The target is a PTS EIIB type-4 domain-containing protein from Bacillota.

Target sequence (possibly a single domain): MIKFIRIDYRLLHGQIVVSWLNRYSIDRIIIIDDKAGSSKTEKSILKLAKPSGTKLNIFTVKDALARKIKISQLKDNTAIIFGNTQSCLEFLREFNSNIHEVNYGAIPKVNDSKEFDKALFLTEKDIENSKELINLGYKLYSQQTPSNSSIDLNKII

Starting minibinder: MSDAETLAFAERLAEYVEDEPRYADLARRIQESRDDGDRLAAARELLRLARERNYSGRQDTGEPD

The two are predicted to dock like this:
Amino acid sequence: MIKFIRIDYRLLHGQIVVSWLNRYSIDRIIIIDDKAGSSKTEKSILKLAKPSGTKLNIFTVKDALARKIKISQLKDNTAIIFGNTQSCLEFLREFNSNIHEVNYGAIPKVNDSKEFDKALFLTEKDIENSKELINLGYKLYSQQTPSNSSIDLNKII
Amino acid sequence: MSDAETLAFAERLAEYVEDEPRYADLARRIQESRDDGDRLAAARELLRLARERNYSGRQDTGEPD
Repeated sequence: MIKFIRIDYRLLHGQIVVSWLNRYSIDRIIIIDDKAGSSKTEKSILKLAKPSGTKLNIFTVKDALARKIKISQLKDNTAIIFGNTQSCLEFLREFNSNIHEVNYGAIPKVNDSKEFDKALFLTEKDIENSKELINLGYKLYSQQTPSNSSIDLNKII
Repeated sequence: MSDAETLAFAERLAEYVEDEPRYADLARRIQESRDDGDRLAAARELLRLARERNYSGRQDTGEPD
């Protein structure tokens, strides 16, 4: 069962991810990211980095969509982590999720990006993708750890 | 694996685990030491510890592959 959905370009970065996994008692992490999903080296690194005792799947968007029925039927407490807004939109557009909330973790500052929270910088394309997620019925929120205050991004996008 | 390849692999792993207490000092040495021998020693130890942790954990990459 999907319990948590996050966008973070750093994927499994550090104790922040662990805090969310503990909050939802996560047994399985599914990373959906085209670069990581296409790289044997990056998959090996992520398998070493994952929290002990947690199952890990690493997919491109295409491979995740090919398995969308199996993903929707998982019994494990499952977190989905996307590397960017585009991958998130492309998957959730075609996936029947049992939750409709997306945690915006971290998106890096680049030229022409706008700051929406600490460590959260959205380009015009990120904003367009986020609006499409809102139109699909998703609540988008910025919250770095479970103990931090939440910012409702739907109100400011 | 060459020393350069080992260091590059460990540098990327360190980015993921740098704030975990058990890895923090090793990650700091890999990222910050000015001594290449020290960096490589820290890289090898980080990889050894991470492999041991994952060997004793479940290695189920399972469904829905």

All structures and outcomes described here are predictions, and nothing was measured.

The first mutant, Tyr16Ser + Asn54Met, was a far poorer predicted binder than the starting design, which remained the parent. Binder Tyr16, on helix 1, had rested against target Leu12, Ile45, Leu46 and Ala49 and hydrogen-bonded to target Glu42. Binder Asn54, on helix 3, had bonded to the backbone of target Leu48. Serine cannot fill a ring's space and methionine lacks asparagine's amide, so either loss could explain why the mutant had no reliable placement.

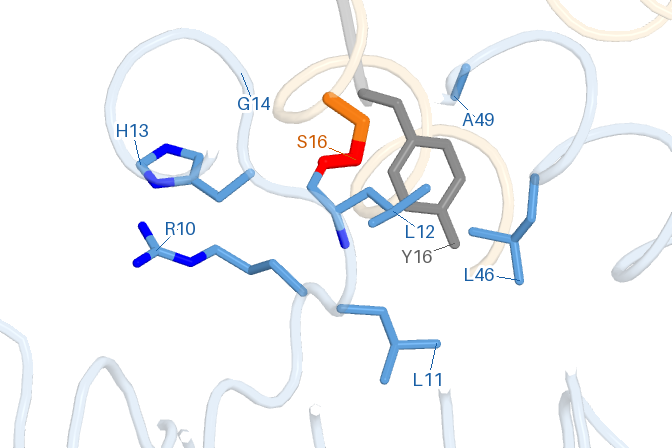
Tyr16Ser near target Leu12, Gly14, Leu46 and Ala49, with the old side chain gray, the new one orange and target residues blue. These views use one predicted model apiece and draw its polar contacts as dashes; the discussion ignores those that don't recur across predictions.

Asp60Ser + Pro64Leu was predicted to stabilize the complex and became the parent. In the binder's C-terminal tail, Ser60 gave up a salt bridge to target Lys55. Leu64 kept proline's contacts with target Phe59 and Ile71, reached target Asn57, Lys70 and Leu74, and bonded through its backbone to target Arg67. Fuller coverage of this partly hydrophobic patch probably outweighed the lost charge pair.

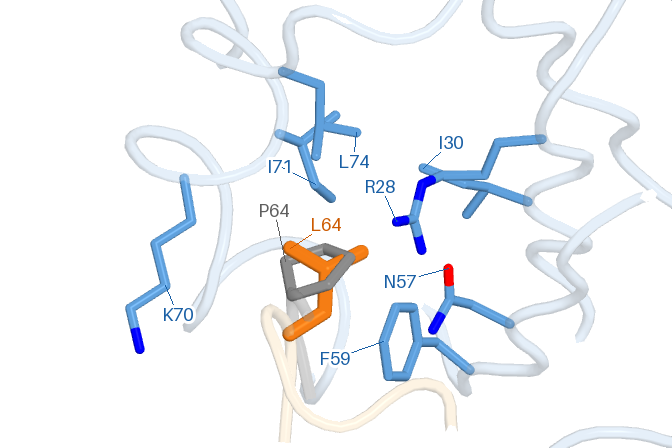
Pro64Leu beside target Asn57, Phe59, Lys70, Ile71 and Leu74.

Val17Trp + Arg53Tyr was predicted to be severely damaging and was dropped. Binder Val17, on helix 1, had sat against target Ala49, while binder Arg53, on helix 3, only grazed target Ala49, Lys50 and Ser52. No dependable bound structure emerged. Tryptophan may be too bulky for the valine's place, though the tyrosine could also have contributed.

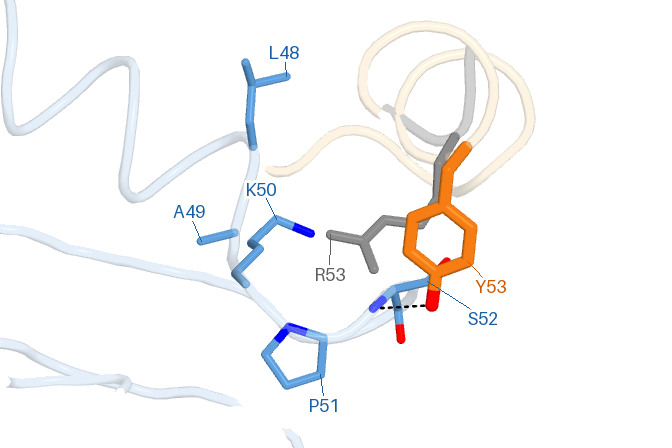
Arg53Tyr beside the target stretch from Leu48 to Ser52.

Asp19Pro + Leu64Lys was computed to be strongly unfavorable, leaving the parent unchanged. Binder Asp19, in the loop after helix 1, had touched target Gly14 and hydrogen-bonded to the backbone of target Gln15. Proline removes that polar side chain and restricts the loop, while Lys64 would bring positive charge near target Arg67 and Lys70. Both are plausible causes, but the mutant's position was too uncertain to inspect.

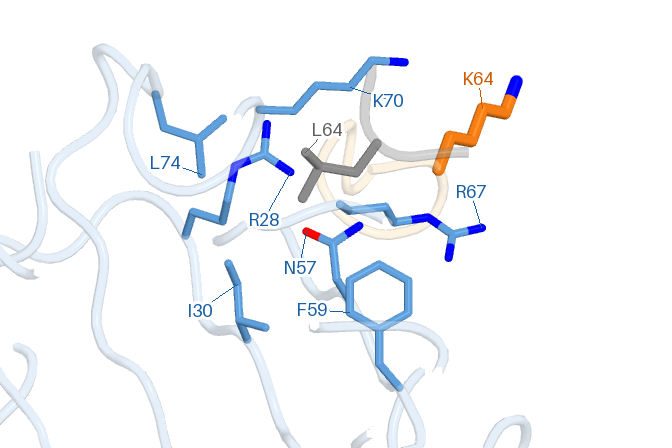
Leu64Lys laid onto the earlier design's pose, near target Phe59, Arg67, Lys70 and Leu74.

Glu11Ala + Tyr55Gly gave a better predicted binder, and both substitutions were carried forward. Neither binder position, one on helix 1 and one just past helix 3, held a steady target contact before or after. Binder Asn54 did gain a hydrogen bond to the backbone of target Lys47. A flexible glycine next door may have allowed this, but the contacts offered no direct explanation.

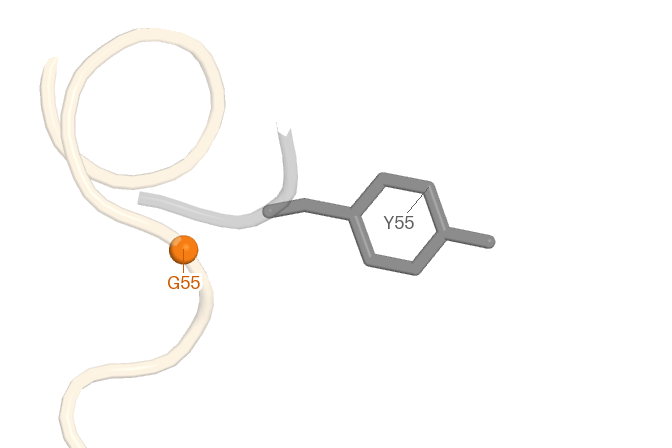
Tyr55Gly, with no target residue close enough to draw.

Leu47Glu + Asn54Leu was predicted to destabilize the complex and was not kept. On helix 3, binder Leu47 had only brushed target Leu48, and glutamate made no steady contact. Binder Asn54 had bonded to the backbones of target Lys47, Leu48 and Lys50, whereas leucine merely skimmed the first two. Losing an amide suited to these exposed backbone groups seemed the likelier cause.

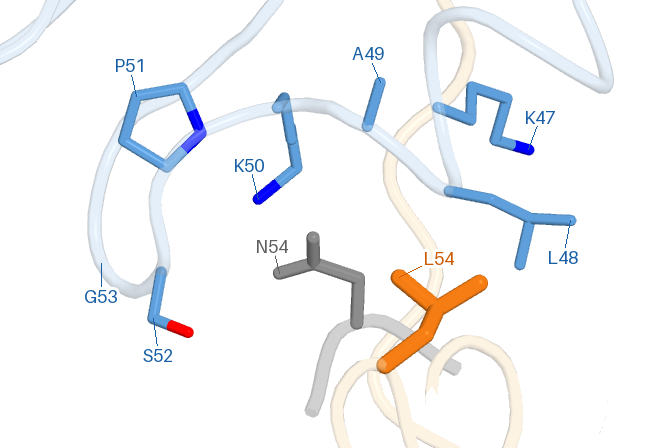
Asn54Leu beside the target stretch from Lys47 to Gly53.

With Leu13Gln + Val17Ala, the design became a much poorer predicted binder, so the parent stood. Binder Leu13 had covered target Ile45, Leu48 and Ala49, and binder Val17, a helical turn away, also met that alanine. The mutant could not be placed with confidence. Making one side chain polar and the other smaller probably eroded the hydrophobic face of helix 1.

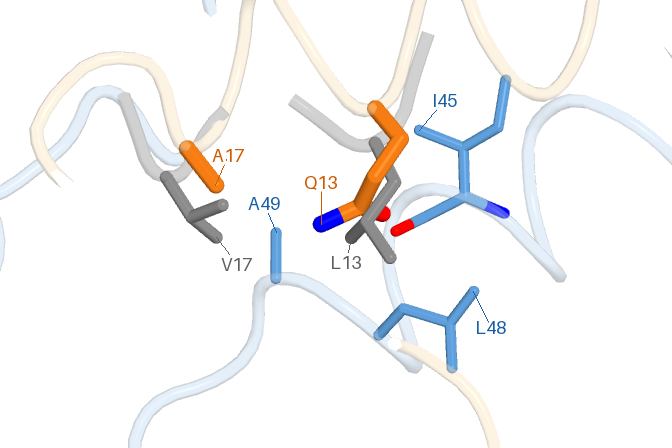
Leu13Gln + Val17Ala facing target Ile45, Leu48 and Ala49.

Glu20Val + Arg53Pro was predicted to destabilize the complex greatly and was discarded. Binder loop residue 20 moved from target Gln15 to target Ala49. Binder Arg53 had bonded to the backbones of target Leu48, Ala49 and Lys50, but proline held no contact, and binder Phe9 lost target Ser44, Ile45 and Leu48. Proline may have distorted helix 3 and disturbed the wider interface.

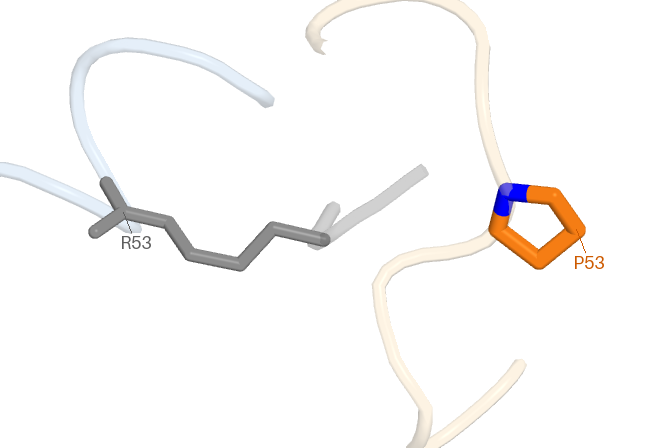
Arg53Pro, with the old binder laid onto the new pose and no target residue near enough to draw.

Glu15His + Glu18Asn was predicted to be tolerated, with no clear gain, and the parent stayed. Binder residue 15, on helix 1, kept its hydrogen bond to target His13, presumably because it used the backbone. In the following loop, Asn18 lost glutamate's bond to the same histidine, suggesting that this bond mattered little.

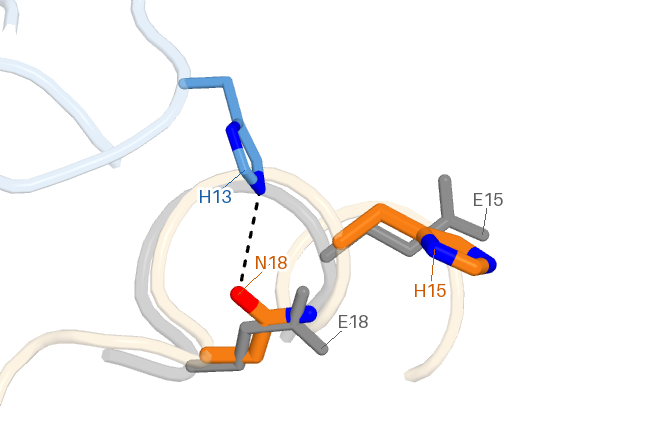
Glu15His + Glu18Asn beside target His13.

Thr61Val + Leu64Ile was computed to be neutral and was not adopted. In the tail, Val61 preserved threonine's backbone bonds to target Asn57 and Ile58 and added contacts with target Lys43 and Leu56. Ile64 covered leucine's patch plus target Ile71. Similarly sized aliphatic side chains appeared acceptable at both positions, although the extra contacts brought no evident benefit.

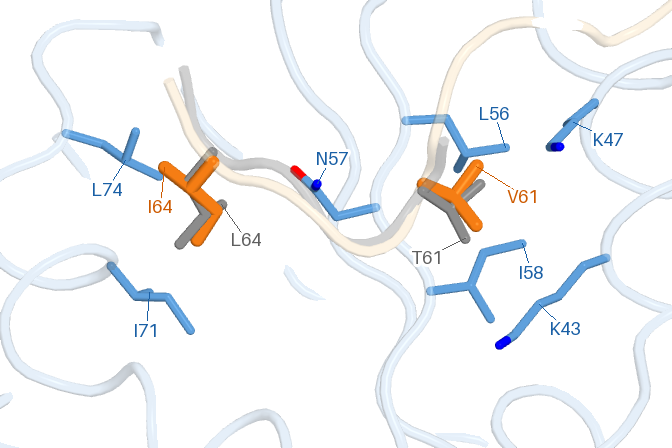
Thr61Val + Leu64Ile with target Lys43, Leu56, Asn57, Ile58, Ile71 and Leu74.

Ser60Asp + Thr61Val left predicted binding about the same, and the parent was retained. Binder Val61 again kept the backbone bonds. The restored Asp60 only brushed target Asn57 and did not recover its original salt bridge to target Lys55, so position 60 seemed to contribute little in this arrangement of the tail.

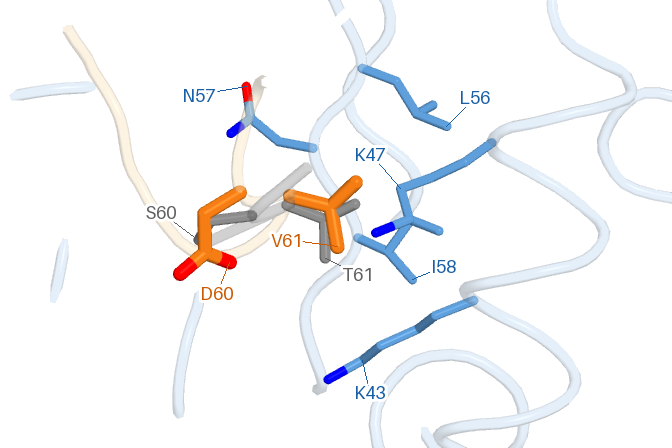
Ser60Asp + Thr61Val near target Lys43, Lys47, Leu56, Asn57 and Ile58.

Phe9Tyr + Arg22Ala was predicted to be advantageous and became the parent. On helix 1, Tyr9 kept the ring's contacts with target Thr41, Ile45 and Leu48 and added a hydrogen bond to target Ser44, a natural partner for its hydroxyl. Binder loop residue 22 made no steady contact in either form. The new bond was an attractive explanation, but an indirect effect of Ala22 could not be excluded.

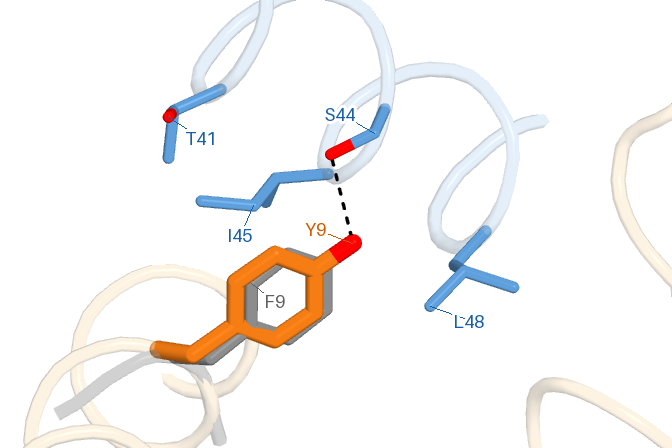
Phe9Tyr against target Thr41, Ser44, Ile45 and Leu48.

Tyr9Phe + Gly62Asp was computed to make little difference and was set aside. Binder Phe9 lost the bond to target Ser44, while Asp62, in the tail, gained a salt bridge to target Arg28 and a hydrogen bond to target Asn57. Contacts with target Lys47 were also lost. Gains and losses may have cancelled, or the tyrosine hydroxyl may never have mattered much.

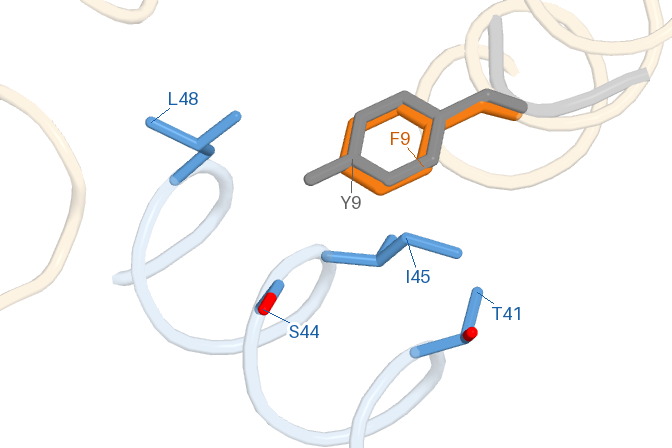
Tyr9Phe against target Thr41, Ser44, Ile45 and Leu48.

Ser60Thr + Leu64Gln was a poorer predicted binder than the parent and was rejected. Binder residue 60 had little contact to lose. Leu64, however, had lain against target Asn57, Phe59, Arg67, Lys70 and Leu74, and glutamine only grazed the asparagine. Binder Thr61 also let go of target Asn57, suggesting that a hydrophobic residue at 64 helped hold the neighboring tail in place.

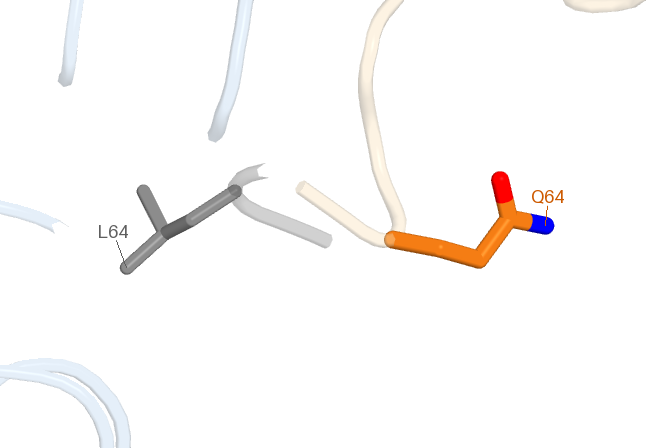
Leu64Gln, with the old binder laid onto the new pose and no target residue within drawing range.

Arg12Tyr + Leu64Glu was computed to be highly unfavorable and went no further. Binder Arg12, on helix 1, had formed a salt bridge with target Glu42 and leaned on target Ile45. Tyrosine cannot supply that charge, and Glu64 would put a carboxylate against target Phe59 and Leu74, probably a poor fit despite the basic residues nearby. No trustworthy complex was obtained, and the two effects could not be separated.

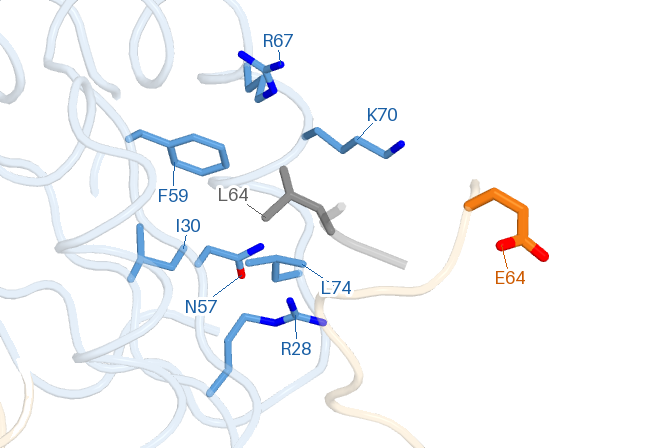
Leu64Glu laid onto the earlier design's pose, near target Arg28, Phe59, Arg67, Lys70 and Leu74.

Glu15Asp + Tyr16Phe was predicted to be very damaging, and the parent was kept. Binder Phe16 lacked tyrosine's hydrogen bond to target Glu42 and its backbone pairing with target Gly14. The binder shifted, bringing both new residues against target Arg10 and pulling binder Tyr9 off target Ser44, Ile45 and Leu48. The Tyr16 hydroxyl may fix the position of helix 1, although aspartate, a weak helix former, could share the blame.

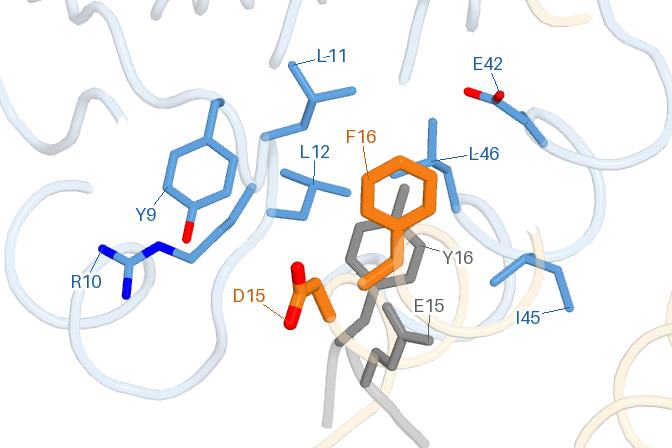
Glu15Asp + Tyr16Phe near target Arg10, Leu11, Glu42, Ile45 and Leu46.

Gly55Met + Leu64Tyr was computed to be unfavorable and was not carried forward. Binder Tyr64 still covered much of leucine's patch, including target Phe59 and Leu74. Met55 held no steady contact, and its neighbor Asn54 lost its bonds to the backbones of target Lys47, Leu48 and Lys50. This fitted the idea that Gly55 helped position Asn54, without ruling out a cost from the tyrosine.

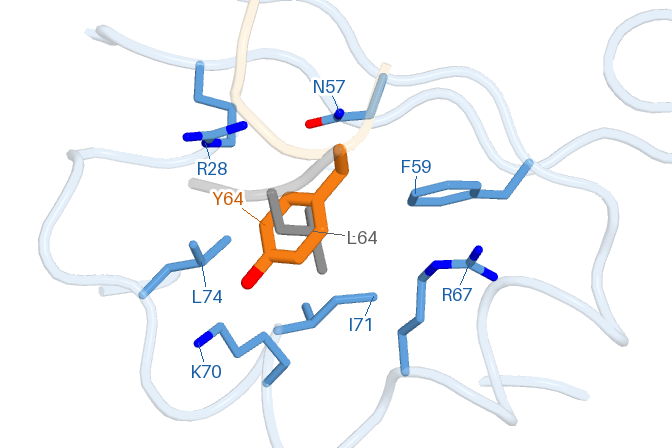
Leu64Tyr among target Arg28, Asn57, Phe59, Lys70 and Leu74.

Glu20Tyr + Asp65Leu was predicted to be tolerated but did not displace the parent. Both original residues had scarcely met the target. Binder Tyr20 now reached target Gly14, Gln15 and Val18, and the terminal Leu65 lay against target Asn57, Phe59 and Leu74. Binder Asn54 and Gln59 lost bonds to target Lys47, which may have offset the added packing.

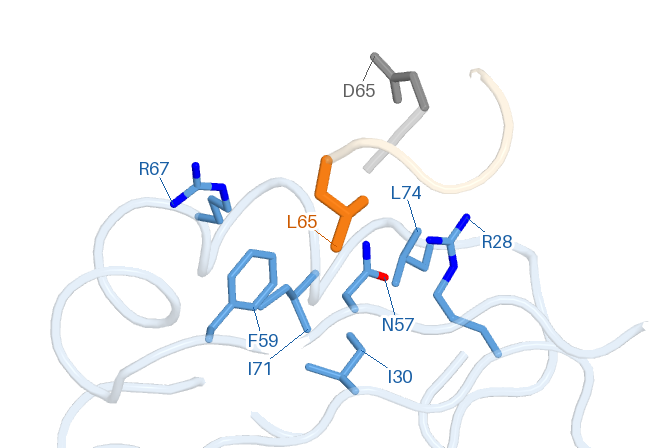
Asp65Leu near target Asn57, Phe59, Arg67 and Leu74, with the old binder laid onto the new pose.

Tyr9Phe + Tyr16Arg yielded a poorer predicted binder and was dropped. Binder Phe9 again lacked the bond to target Ser44. Arg16 formed a salt bridge with target Glu42 and kept the backbone pairing with target Gly14, but no longer covered target Leu12 and Ile45. Since Tyr9Phe had been tolerated in another pairing, the missing ring at 16 was the likelier cause.

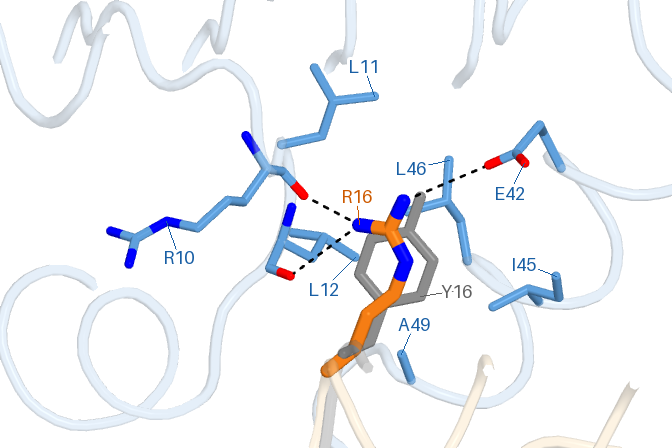
Tyr16Arg among target Arg10, Leu12, Glu42, Ile45, Leu46 and Ala49.

The best design overall carried Phe9Tyr + Glu11Ala + Arg22Ala + Tyr55Gly + Asp60Ser + Pro64Leu. It was a far better predicted binder than the starting design, with a confidently modelled interface.

Final sequence: MSDAETLAYAARLAEYVEDEPAYADLARRIQESRDDGDRLAAARELLRLARERNGSGRQSTGELD

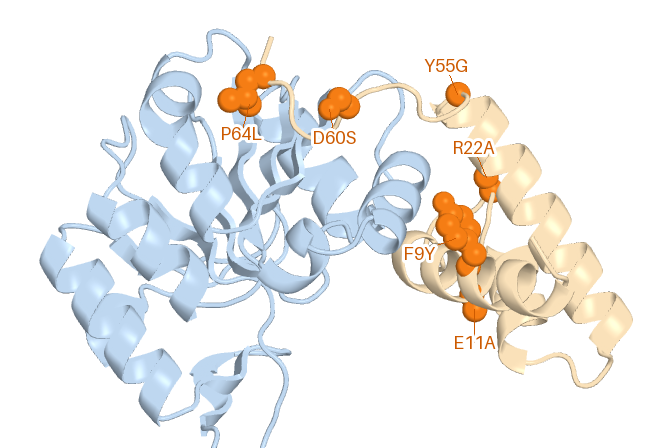
The whole final complex, with the target pale blue, the binder pale orange and side chains that differ from the start as orange spheres.

The predictions favored a binder whose first helix laid a hydrophobic face on target Ile45, Leu48 and Ala49, using an aromatic ring at 9, leucine at 13 and valine at 17. Binder Arg12 and Tyr16 engaged target Glu42, with tyrosine apparently suited by both its ring and its hydroxyl. At the end of helix 3, the favored arrangement had Arg53 and Asn54 bonding to the target backbone, followed by a flexible Gly55. In the tail, threonine or valine at 61 supported backbone pairing with target Ile58, and leucine or isoleucine at 64 covered target Phe59 and Leu74.

The predictions disfavored mutants with polar or charged residues at 64, glutamine at 13, a much larger or smaller residue at 17, proline at 53, a hydrophobic residue at 54, or a replacement for Arg12 or Tyr16. Because substitutions came in pairs, each of these preferences remains an inference.